# Interface mutations in a minibinder against a periplasmic binding protein

The target is a periplasmic binding protein.

Target sequence: MHRIVSLAPSATAIVRALDAGDRLVGVTAHCEVEGVPRLGGWLNPDLDRLADLDPDLVLTNDHLQADLREELCDRGFTVAHAEPVTLDDVLTTFRTIGDAIGLSDRGQSLEARARDRIDRIRAGTPDGEDRPVVYCEEWGDPPMAAGNWVPEAVRVAGGRYPFVEPGERSREVERETVEATDPAVAIVHHCGAGEPSTQPLVEREWDLDATVHVIDDSLLNQPSPRLLDGIERLASIVSAV

Starting binder sequence: MIITRDEFVEILKELAKENKKKRELLMYLARGDNIDDMYDEYLKKSSSGIDVRDLIKEIAEKYGLKL

Modelled complex:
């Protein structure tokens, strides 16, 4: 597999973490790769331009891309598709994408290092029933508590997360629900925020005693190796409570 | 009178506000940066004489967001 098109920023990040970024011949608009043709958005890419790139493999990495995957297959592309929702799913994709691109040893190594890093973070955080509640807000209007792998990320980091169960999608929350949990920490990581800030939360004047922090959306909102940096950032914040 | 990207997003939010599934889809579109493609299409079509809100609805429908 020498010519790869990635249609998900998270898959692009995984390919780069496998030290295989030089195989990327097409990516979506917001992937962090220089000198690679952009194919548009991840749900509605330019399929004619994709065909002109003549890829050996196309990567998709979200359940919302399931219909796109079917169209790509109908056009004769080879597609590796995953739908990560839990932390374990995210870590597994490091291996399975490595397998799909013909770099199985690198994929296994990346997954193993990621799991070891998570084990070290967990071992370095206090356990017990007194763990602080951490509120993670993925969207501001209306307020939405982060789901998917974020509840587990918080738990690895030493917090408690009563807003969304692992593997369930992000969910609108009411002010009263969040206030009732008495969070010690609030994390603002809004999707697509151009200038990330605590102000969208602070200006609401909710009755919270929480310290308020920003984490970049790339560190919590995508199922990529950068999630491990997000978990370490969470652990640092939680430890200072 | 061409609206900004931020104004384009605010109109999408307003049009989706009464339906939980549409609000959630809009958030997921923001994760995938499809909103940039939608805004680029708006810019290409903004001189067509179509009402701004109607044009935004037409564009959003291509992404599964029927407003």
């Amino acid at each position: 597999m020498h010519r790869i098109v990635s249609l998900a920023p998270s898959a692009t990040a995984i390919v780069r973490a496998l030290d295989a970024g030089d195989r990327l011949v097409g990516v979506t608009a917001h992937c962090e790769v220089e000198g690679v043709p952009r194919l548009g958005g991840w749900l509605n890419p330019d399929l004619d331009r994709l065909a002109d790139l003549d890829p050996d493999l196309v990567l998709t990495n979200d359940h919302l891309q399931a219909d796109l995957r079917e169209e790509l297959c109908d056009r004769g592309f080879t597609v590796a598709h995953a739908e990560p929702v839990t932390l374990d799913d995210v870590l597994t994709t490091f291996r399975t994408i490595g397998d799909a691109i013909g770099l199985s040893d690198r994929g296994q190594s990346l997954e193993a290092r990621a799991r070891d890093r998570i084990d070290r973070i967990r071992a370095g955080t206090p356990d017990g029933e007194d763990r602080p509640v951490v509120y993670c807000e993925e969207w501001g209007d209306p307020p939405m508590a982060a789901g998917n792998w974020v509840p587990e990320a918080v738990r690895v980091a030493g917090g408690r997360y009563p807003f969304v169960e692992p593997g369930e999608r992000s969910r609108e929350v009411e002010r009263e629900t969040v206030e009732a949990t008495d969070p010690a920490v609030a994390i603002v990581h809004h999707c697509g925020a151009g200038e990330p800030s605590t102000q969208p939360l602070v200006e609401r004047e909710w009755d919270l005693d929480a310290t308020v922090h920003v984490i970049d959306d790339s560190l919590l909102n995508q199922p990529s190796p950068r999630l491990l940096d997000g978990i370490e950032r969470l652990a640092s914040i939680v430890s200072a409570v | 009178m061409i609206i900004t990207r931020d104004e384009f997003v605010e109109i999408l939010k307003e049009l989706a506000k009464e339906n939980k599934k549409k609000r959630e889809l809009l958030m997921y579109l923001a994760r995938g940066d499809n909103i940039d493609d939608m805004y680029d299409e708006y810019l290409k079509k903004s001189s067509s004489g179509i009402d701004v809100r109607d044009l935004i609805k037409e564009i959003a429908e291509k992404y599964g967001l029927k407003l």

All structures and effects on binding are computed rather than measured, with each verdict reflecting how a predictive model rates the interface.

## Binder helix 2 and the turn into helix 3

Round 1 combines the binder mutations Ala30→Phe and Asp33→Phe, and is predicted to be damaging. In the starting design, which is the first template, Ala30 in helix 2 rests against target Trp139, and Asp33 in helix 3 lies against target His30. The variant cannot be placed reliably on the target. Two aromatic rings may be too bulky for these sites, although their effects cannot be separated.

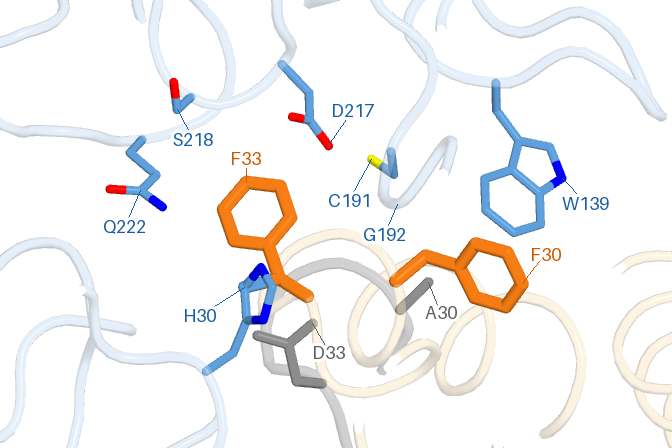
Binder Ala30→Phe and Asp33→Phe near target His30, Trp139 and Cys191, with old side chains in gray, new ones in orange and target residues in blue. Only one of the repeated predictions is pictured each time, with dashes for its possible hydrogen bonds; the discussion ignores those that don't recur across predictions.

In round 2, Arg23→Lys with Gly32→Gln is also predicted to be damaging. Binder Arg23, in helix 2, touches target Pro142 and forms a salt bridge with target Glu172, while the loop residue Gly32 hydrogen-bonds through its backbone to target Trp42. The variant's binding mode is uncertain. Lysine preserves the charge, so the greater disturbance may be the loss of glycine, which permits turns that other residues make poorly.

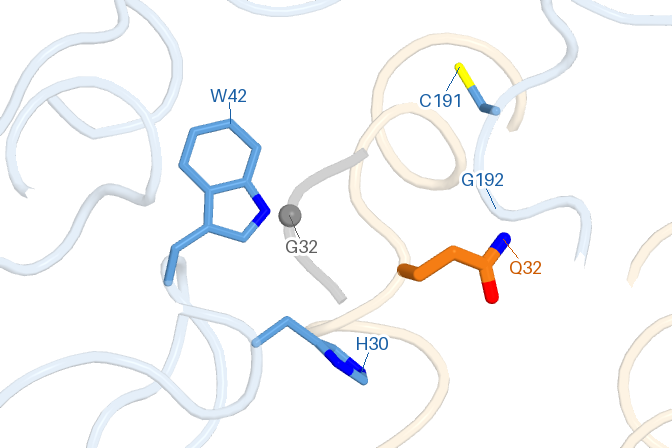
Binder Gly32→Gln, overlaid on the template's pose, with target His30, Trp42, Cys191 and Gly192.

Round 3 introduces Glu24→Pro and Asp33→Thr, a pair predicted to be strongly damaging. The original binder residues contact target Met144 and His30, respectively, and no dependable complex emerges once they are replaced. Proline lacks a backbone NH and probably disrupts helix 2, while the branched threonine may suit helix 3 poorly. The starting design remains the template.

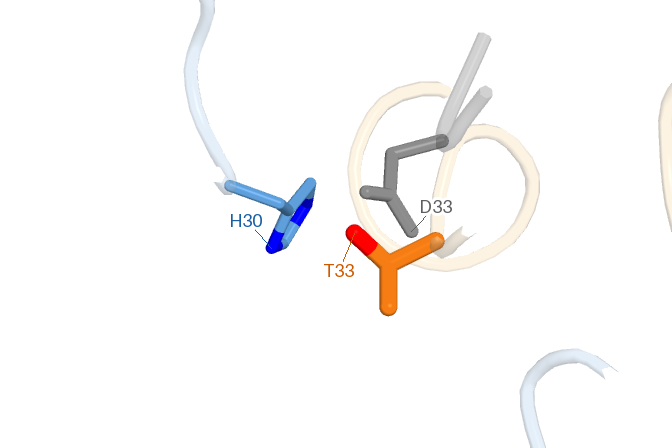
Binder Asp33→Thr beside target His30.

## The target loop around Trp42

Round 4 pairs Asn34→Asp with Lys66→Leu and is predicted to be strongly advantageous. Binder Asn34, early in helix 3, simply leans on target Trp42 and Leu43. Asp34 sits against target Gly41 and Leu43 and hydrogen-bonds to the target backbone at Trp42, Leu43 and Asn44, as well as to the Asn44 side chain. A carboxylate can accept bonds from a run of backbone NH groups, which plausibly explains the gain. Binder position 66, in a loop, has no persistent target contact before or after, though an indirect contribution cannot be excluded.

The wider interface shifts too. Binder Tyr28 and Ala30 gain backbone hydrogen bonds to target Trp42 and Gly192, respectively, while binder Glu24 loses target Met144 and binder Met27 loses target Glu138. A like-charge approach between binder Glu10 and target Asp141 disappears, and another arises between binder Asp6 and target Glu195. Both mutations enter the template.

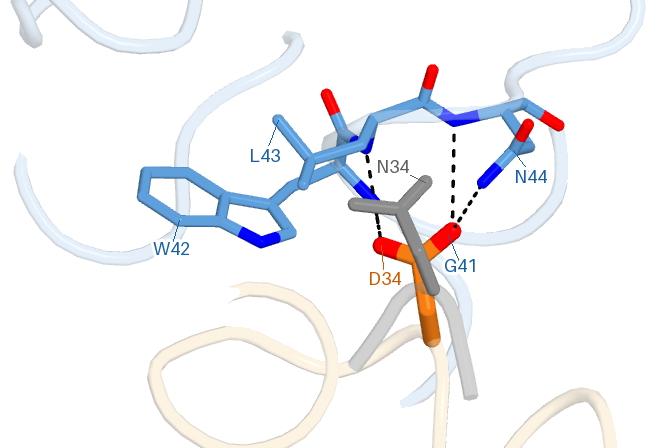
Binder Asn34→Asp with target Gly41, Trp42, Leu43 and Asn44.

Gly32→Lys and Asp36→Glu, in round 5, are predicted to be severely damaging. Binder Gly32 now only grazes target Trp42 and Gln222, and binder Asp36, in helix 3, rests on target His30. The variant has no well-defined position on the target. Glutamate keeps the charge at position 36, whereas lysine adds both length and charge to the turn and seems the likelier cause.

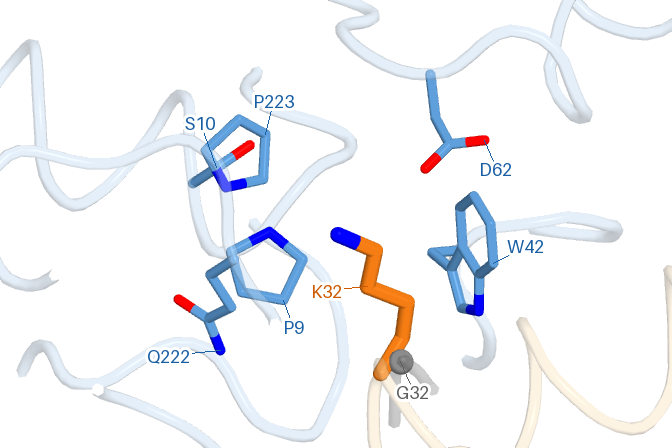
Binder Gly32→Lys among target Pro9, Trp42, Asp62 and Gln222.

Round 6 makes Asp34→Tyr and Asp37→Gly, which are likewise predicted to be strongly damaging. In the template, Asp34 bonds to the target's Trp42 loop and Asp37 touches target Gly40. The new contacts cannot be assigned with confidence, but tyrosine is unlikely to reproduce the bonds of a compact carboxylate, and glycine may loosen helix 3. Neither this pair nor the previous one is kept.

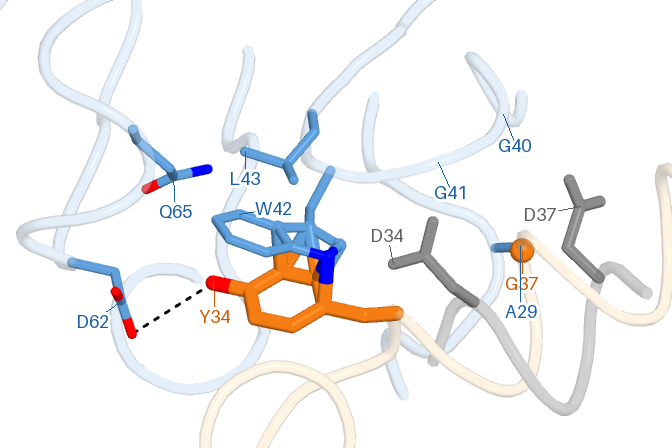
Binder Asp34→Tyr and Asp37→Gly with target Gly40, Gly41, Trp42 and Leu43.

## The target patch at Pro142 and Met144

For round 7, the combination of Arg23→Ala and Glu24→Leu is predicted to be advantageous. In the current template, Arg23 only brushes target Pro142 and Glu24 has no lasting partner. Binder Ala23 stays in light contact with target Trp139 and Pro142, while Leu24 settles against target Met144. Matching leucine to a nonpolar methionine is a reasonable source of the gain, though removing the arginine may also matter. Binder Lys20 additionally forms a salt bridge with target Glu172, and binder Met27 reaches target Cys191. Both mutations are carried forward.

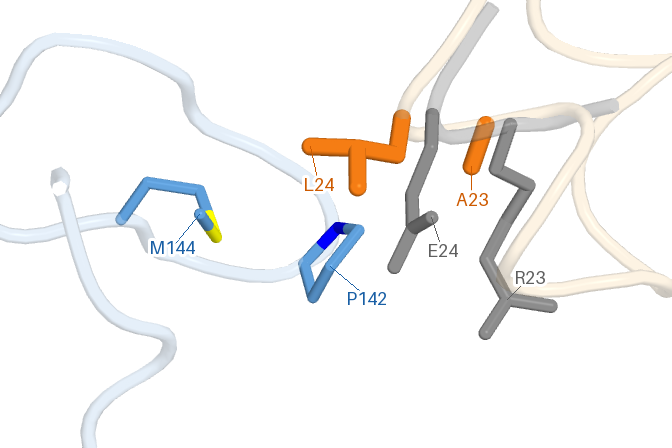
Binder Arg23→Ala and Glu24→Leu facing target Pro142 and Met144.

## The binder turn and its flanking helices

Round 8, with Asn19→Ser and Gly32→Asn, is predicted to be strongly damaging. Binder position 19 lies in a loop and makes no stable target contact in either form. Where Gly32 skims target Trp42 and Gln222, Asn32 presses on target Pro9 and Trp42 and hydrogen-bonds to Gln222. These added contacts do not explain the result; strain in a turn suited to glycine is one possibility.

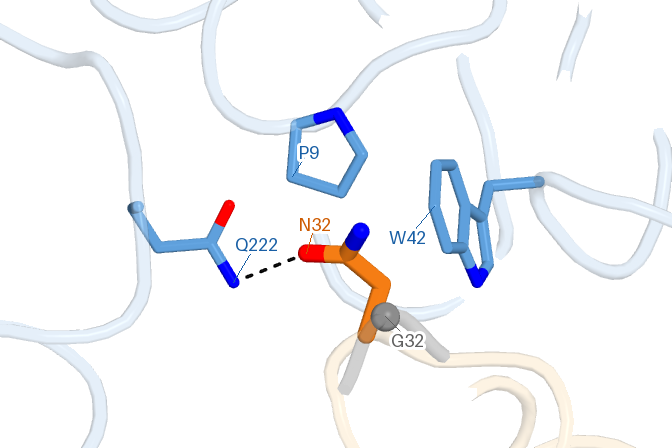
Binder Gly32→Asn with target Pro9, Trp42 and Gln222.

In round 9, Arg31→Lys accompanies Asp34→Val, and the effect is predicted to be highly damaging. Binder Arg31, at the end of helix 2, lies against target Trp42 and Cys191, forms a salt bridge with target Asp62 and bonds through its backbone to target Gln222. The variant yields no trustworthy arrangement. Lysine keeps the charge but lacks arginine's flat guanidinium group, and valine's side chain cannot accept the hydrogen bonds of Asp34, so either could be responsible.

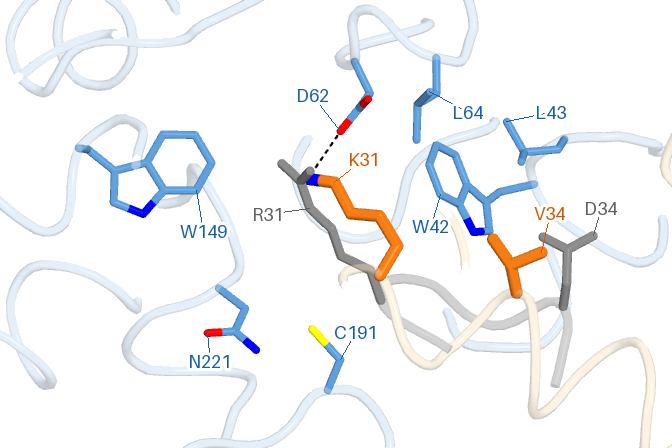
Binder Arg31→Lys and Asp34→Val with target Trp42, Leu43, Asp62 and Cys191.

The round 10 mutations, Lys20→Tyr and Gly32→Ile, are predicted to be severely damaging. Tyrosine cannot maintain the salt bridge from binder helix 2 to target Glu172, and isoleucine puts a branched side chain into the turn beside target Trp42 and Gln222. With the variant's placement unresolved, both remain plausible causes.

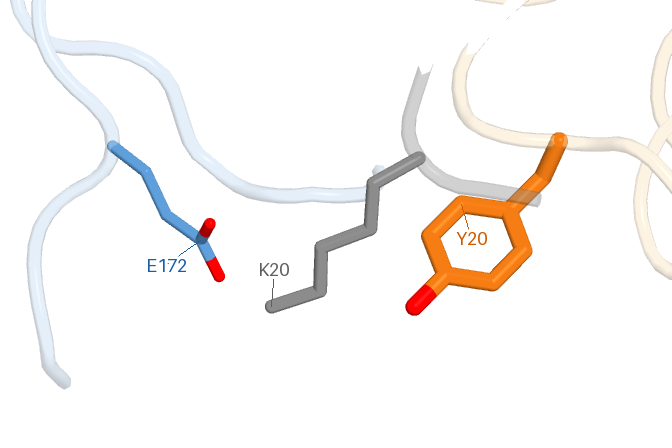
Binder Lys20→Tyr, superimposed on the template's pose, next to target Glu172.

Round 11 joins Asp33→Gly to Asp34→Gln and is predicted to be damaging. By this stage, binder Asp33 hydrogen-bonds to target Thr28 and to the target backbone at Ala29, His30 and Trp42. Gly33 retains only a faint contact with target His30, and Gln34 touches target Gly41 without any of the aspartate's hydrogen bonds. Binder Met27 and Ala30 also lose their respective contacts with target Cys191 and Gly192, suggesting that the aspartate pair helps seat helix 2. The template is still the round 7 design.

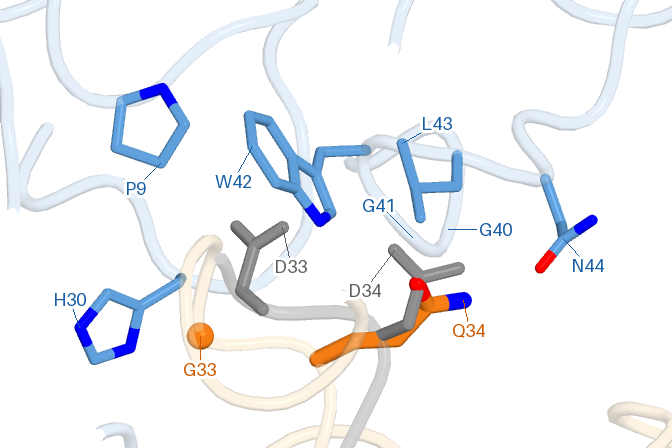
Binder Asp33→Gly and Asp34→Gln with target His30 and the loop from Gly40 to Asn44.

## Binder helix 1

Asp6→Val and Lys13→Arg make up round 12, which is predicted to be damaging. Binder Asp6 lightly touches target Gly194 and Glu195, whereas Val6 rests against Glu195. Binder position 13 contacts target Trp139 as either lysine or arginine. Setting a nonpolar group against a charged one may carry a cost, but the contacts offer no clear explanation. The pair is dropped.

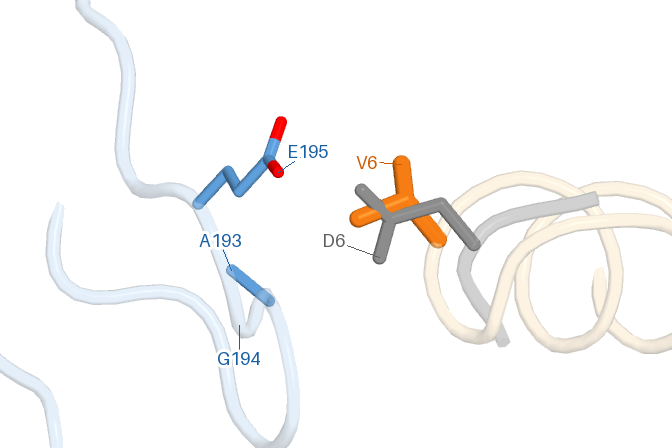
Binder Asp6→Val near target Ala193, Gly194 and Glu195.

## The surroundings of target Trp42 and Trp139

Round 13 applies Tyr28→Leu and Asp34→Glu, together predicted to be strongly damaging. Binder Tyr28, in helix 2, contacts target Leu64 and makes a backbone hydrogen bond to target Trp42. The variant finds no reliable seat on the target and is not retained. Leucine may cover Leu64 less well, and glutamate, despite its charge, may be too long to bond to the target loop as Asp34 does.

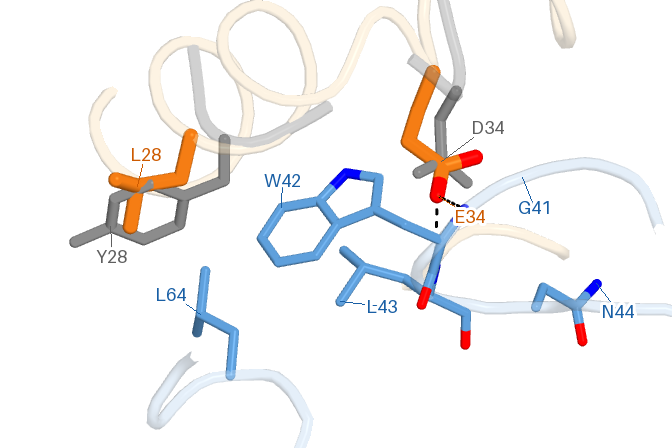
Binder Tyr28→Leu and Asp34→Glu with target Trp42, Leu43, Asn44 and Leu64.

In round 14, Ala23→Ser with Ile59→Val is predicted to be advantageous. Binder Ala23 hardly reaches target Trp139 and Pro142, but Ser23 hydrogen-bonds to Trp139 and to the backbone of target Asp141. Its hydroxyl appears to satisfy nearby polar groups with little added bulk. Binder position 59, in helix 4, has no consistent target contact in either form, although it could act through internal packing. Binder Leu29 loses its contact with target Leu43. The variant becomes the template.

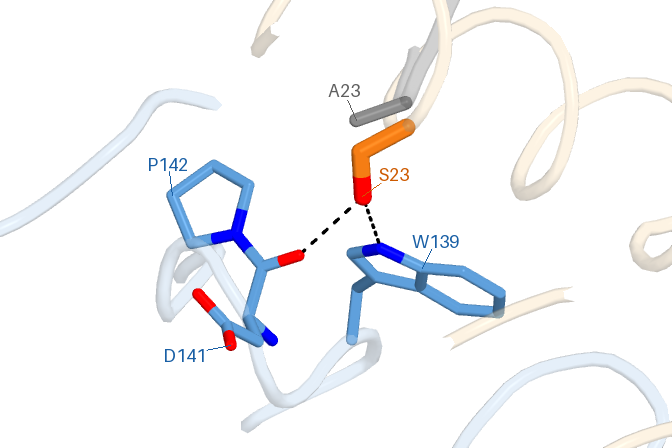
Binder Ala23→Ser with target Trp139, Asp141 and Pro142.

Round 15 combines Tyr28→Leu with Asp33→Gly and is predicted to be strongly damaging. It removes the ring that meets target Leu64 and the carboxylate that bonds to target Thr28 and nearby backbone, leaving the complex poorly defined. Either loss could account for the result, and neither mutation is kept.

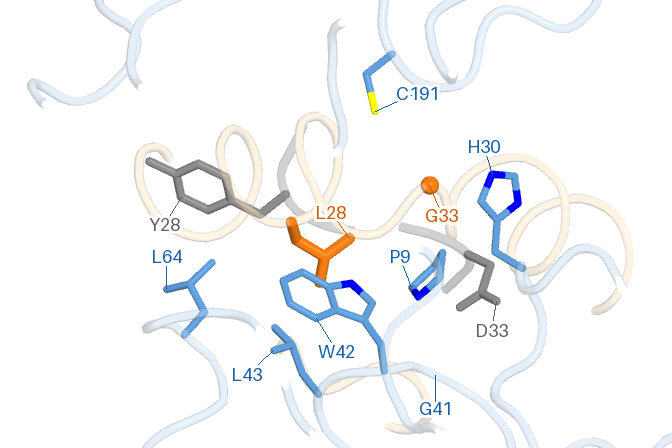
Binder Tyr28→Leu and Asp33→Gly with target His30, Trp42 and Leu64.

## The complete interface

The best design is that of round 14, carrying Arg23→Ser, Glu24→Leu, Asn34→Asp, Ile59→Val and Lys66→Leu. Its interface is confidently modelled and predicted to be far better than the starting one.

Final binder sequence: MIITRDEFVEILKELAKENKKKSLLLMYLARGDDIDDMYDEYLKKSSSGIDVRDLIKEVAEKYGLLL

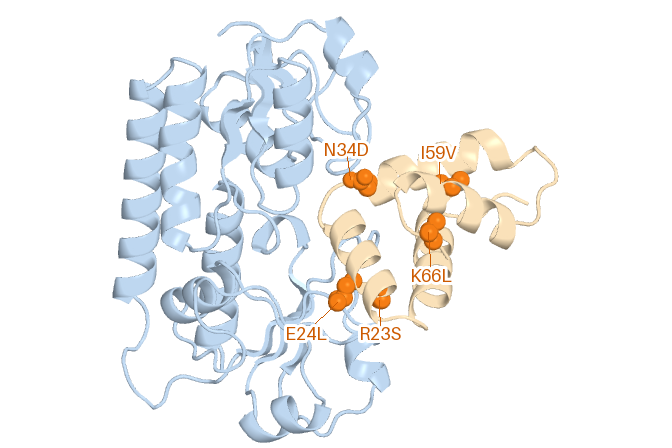
The final complex, with the target in pale blue, the binder in pale orange and side chains that differ from the start as orange spheres.

The predictions favor short carboxylates at binder positions 33 and 34, where they hydrogen-bond to the target loops around His30 and Trp42. Along helix 2, the favored design presents nonpolar Leu24, Leu26, Met27 and a small Ala30 to the surface formed by target Trp139, Met144 and Cys191, and aromatic Tyr28 to target Leu64. Binder Lys20 and Arg31 supply positive charges for target Glu172 and Asp62, respectively, while a small hydroxyl side chain at binder position 23 suits target Trp139 and Asp141.

The predictions also favor glycine at binder position 32, even over a residue that makes more contacts. They argue against replacing either Asp33 or Asp34, putting proline in helix 2, enlarging Ala30 or trading Tyr28 for leucine. Because every round changes two residues, these preferences for individual positions remain inferences.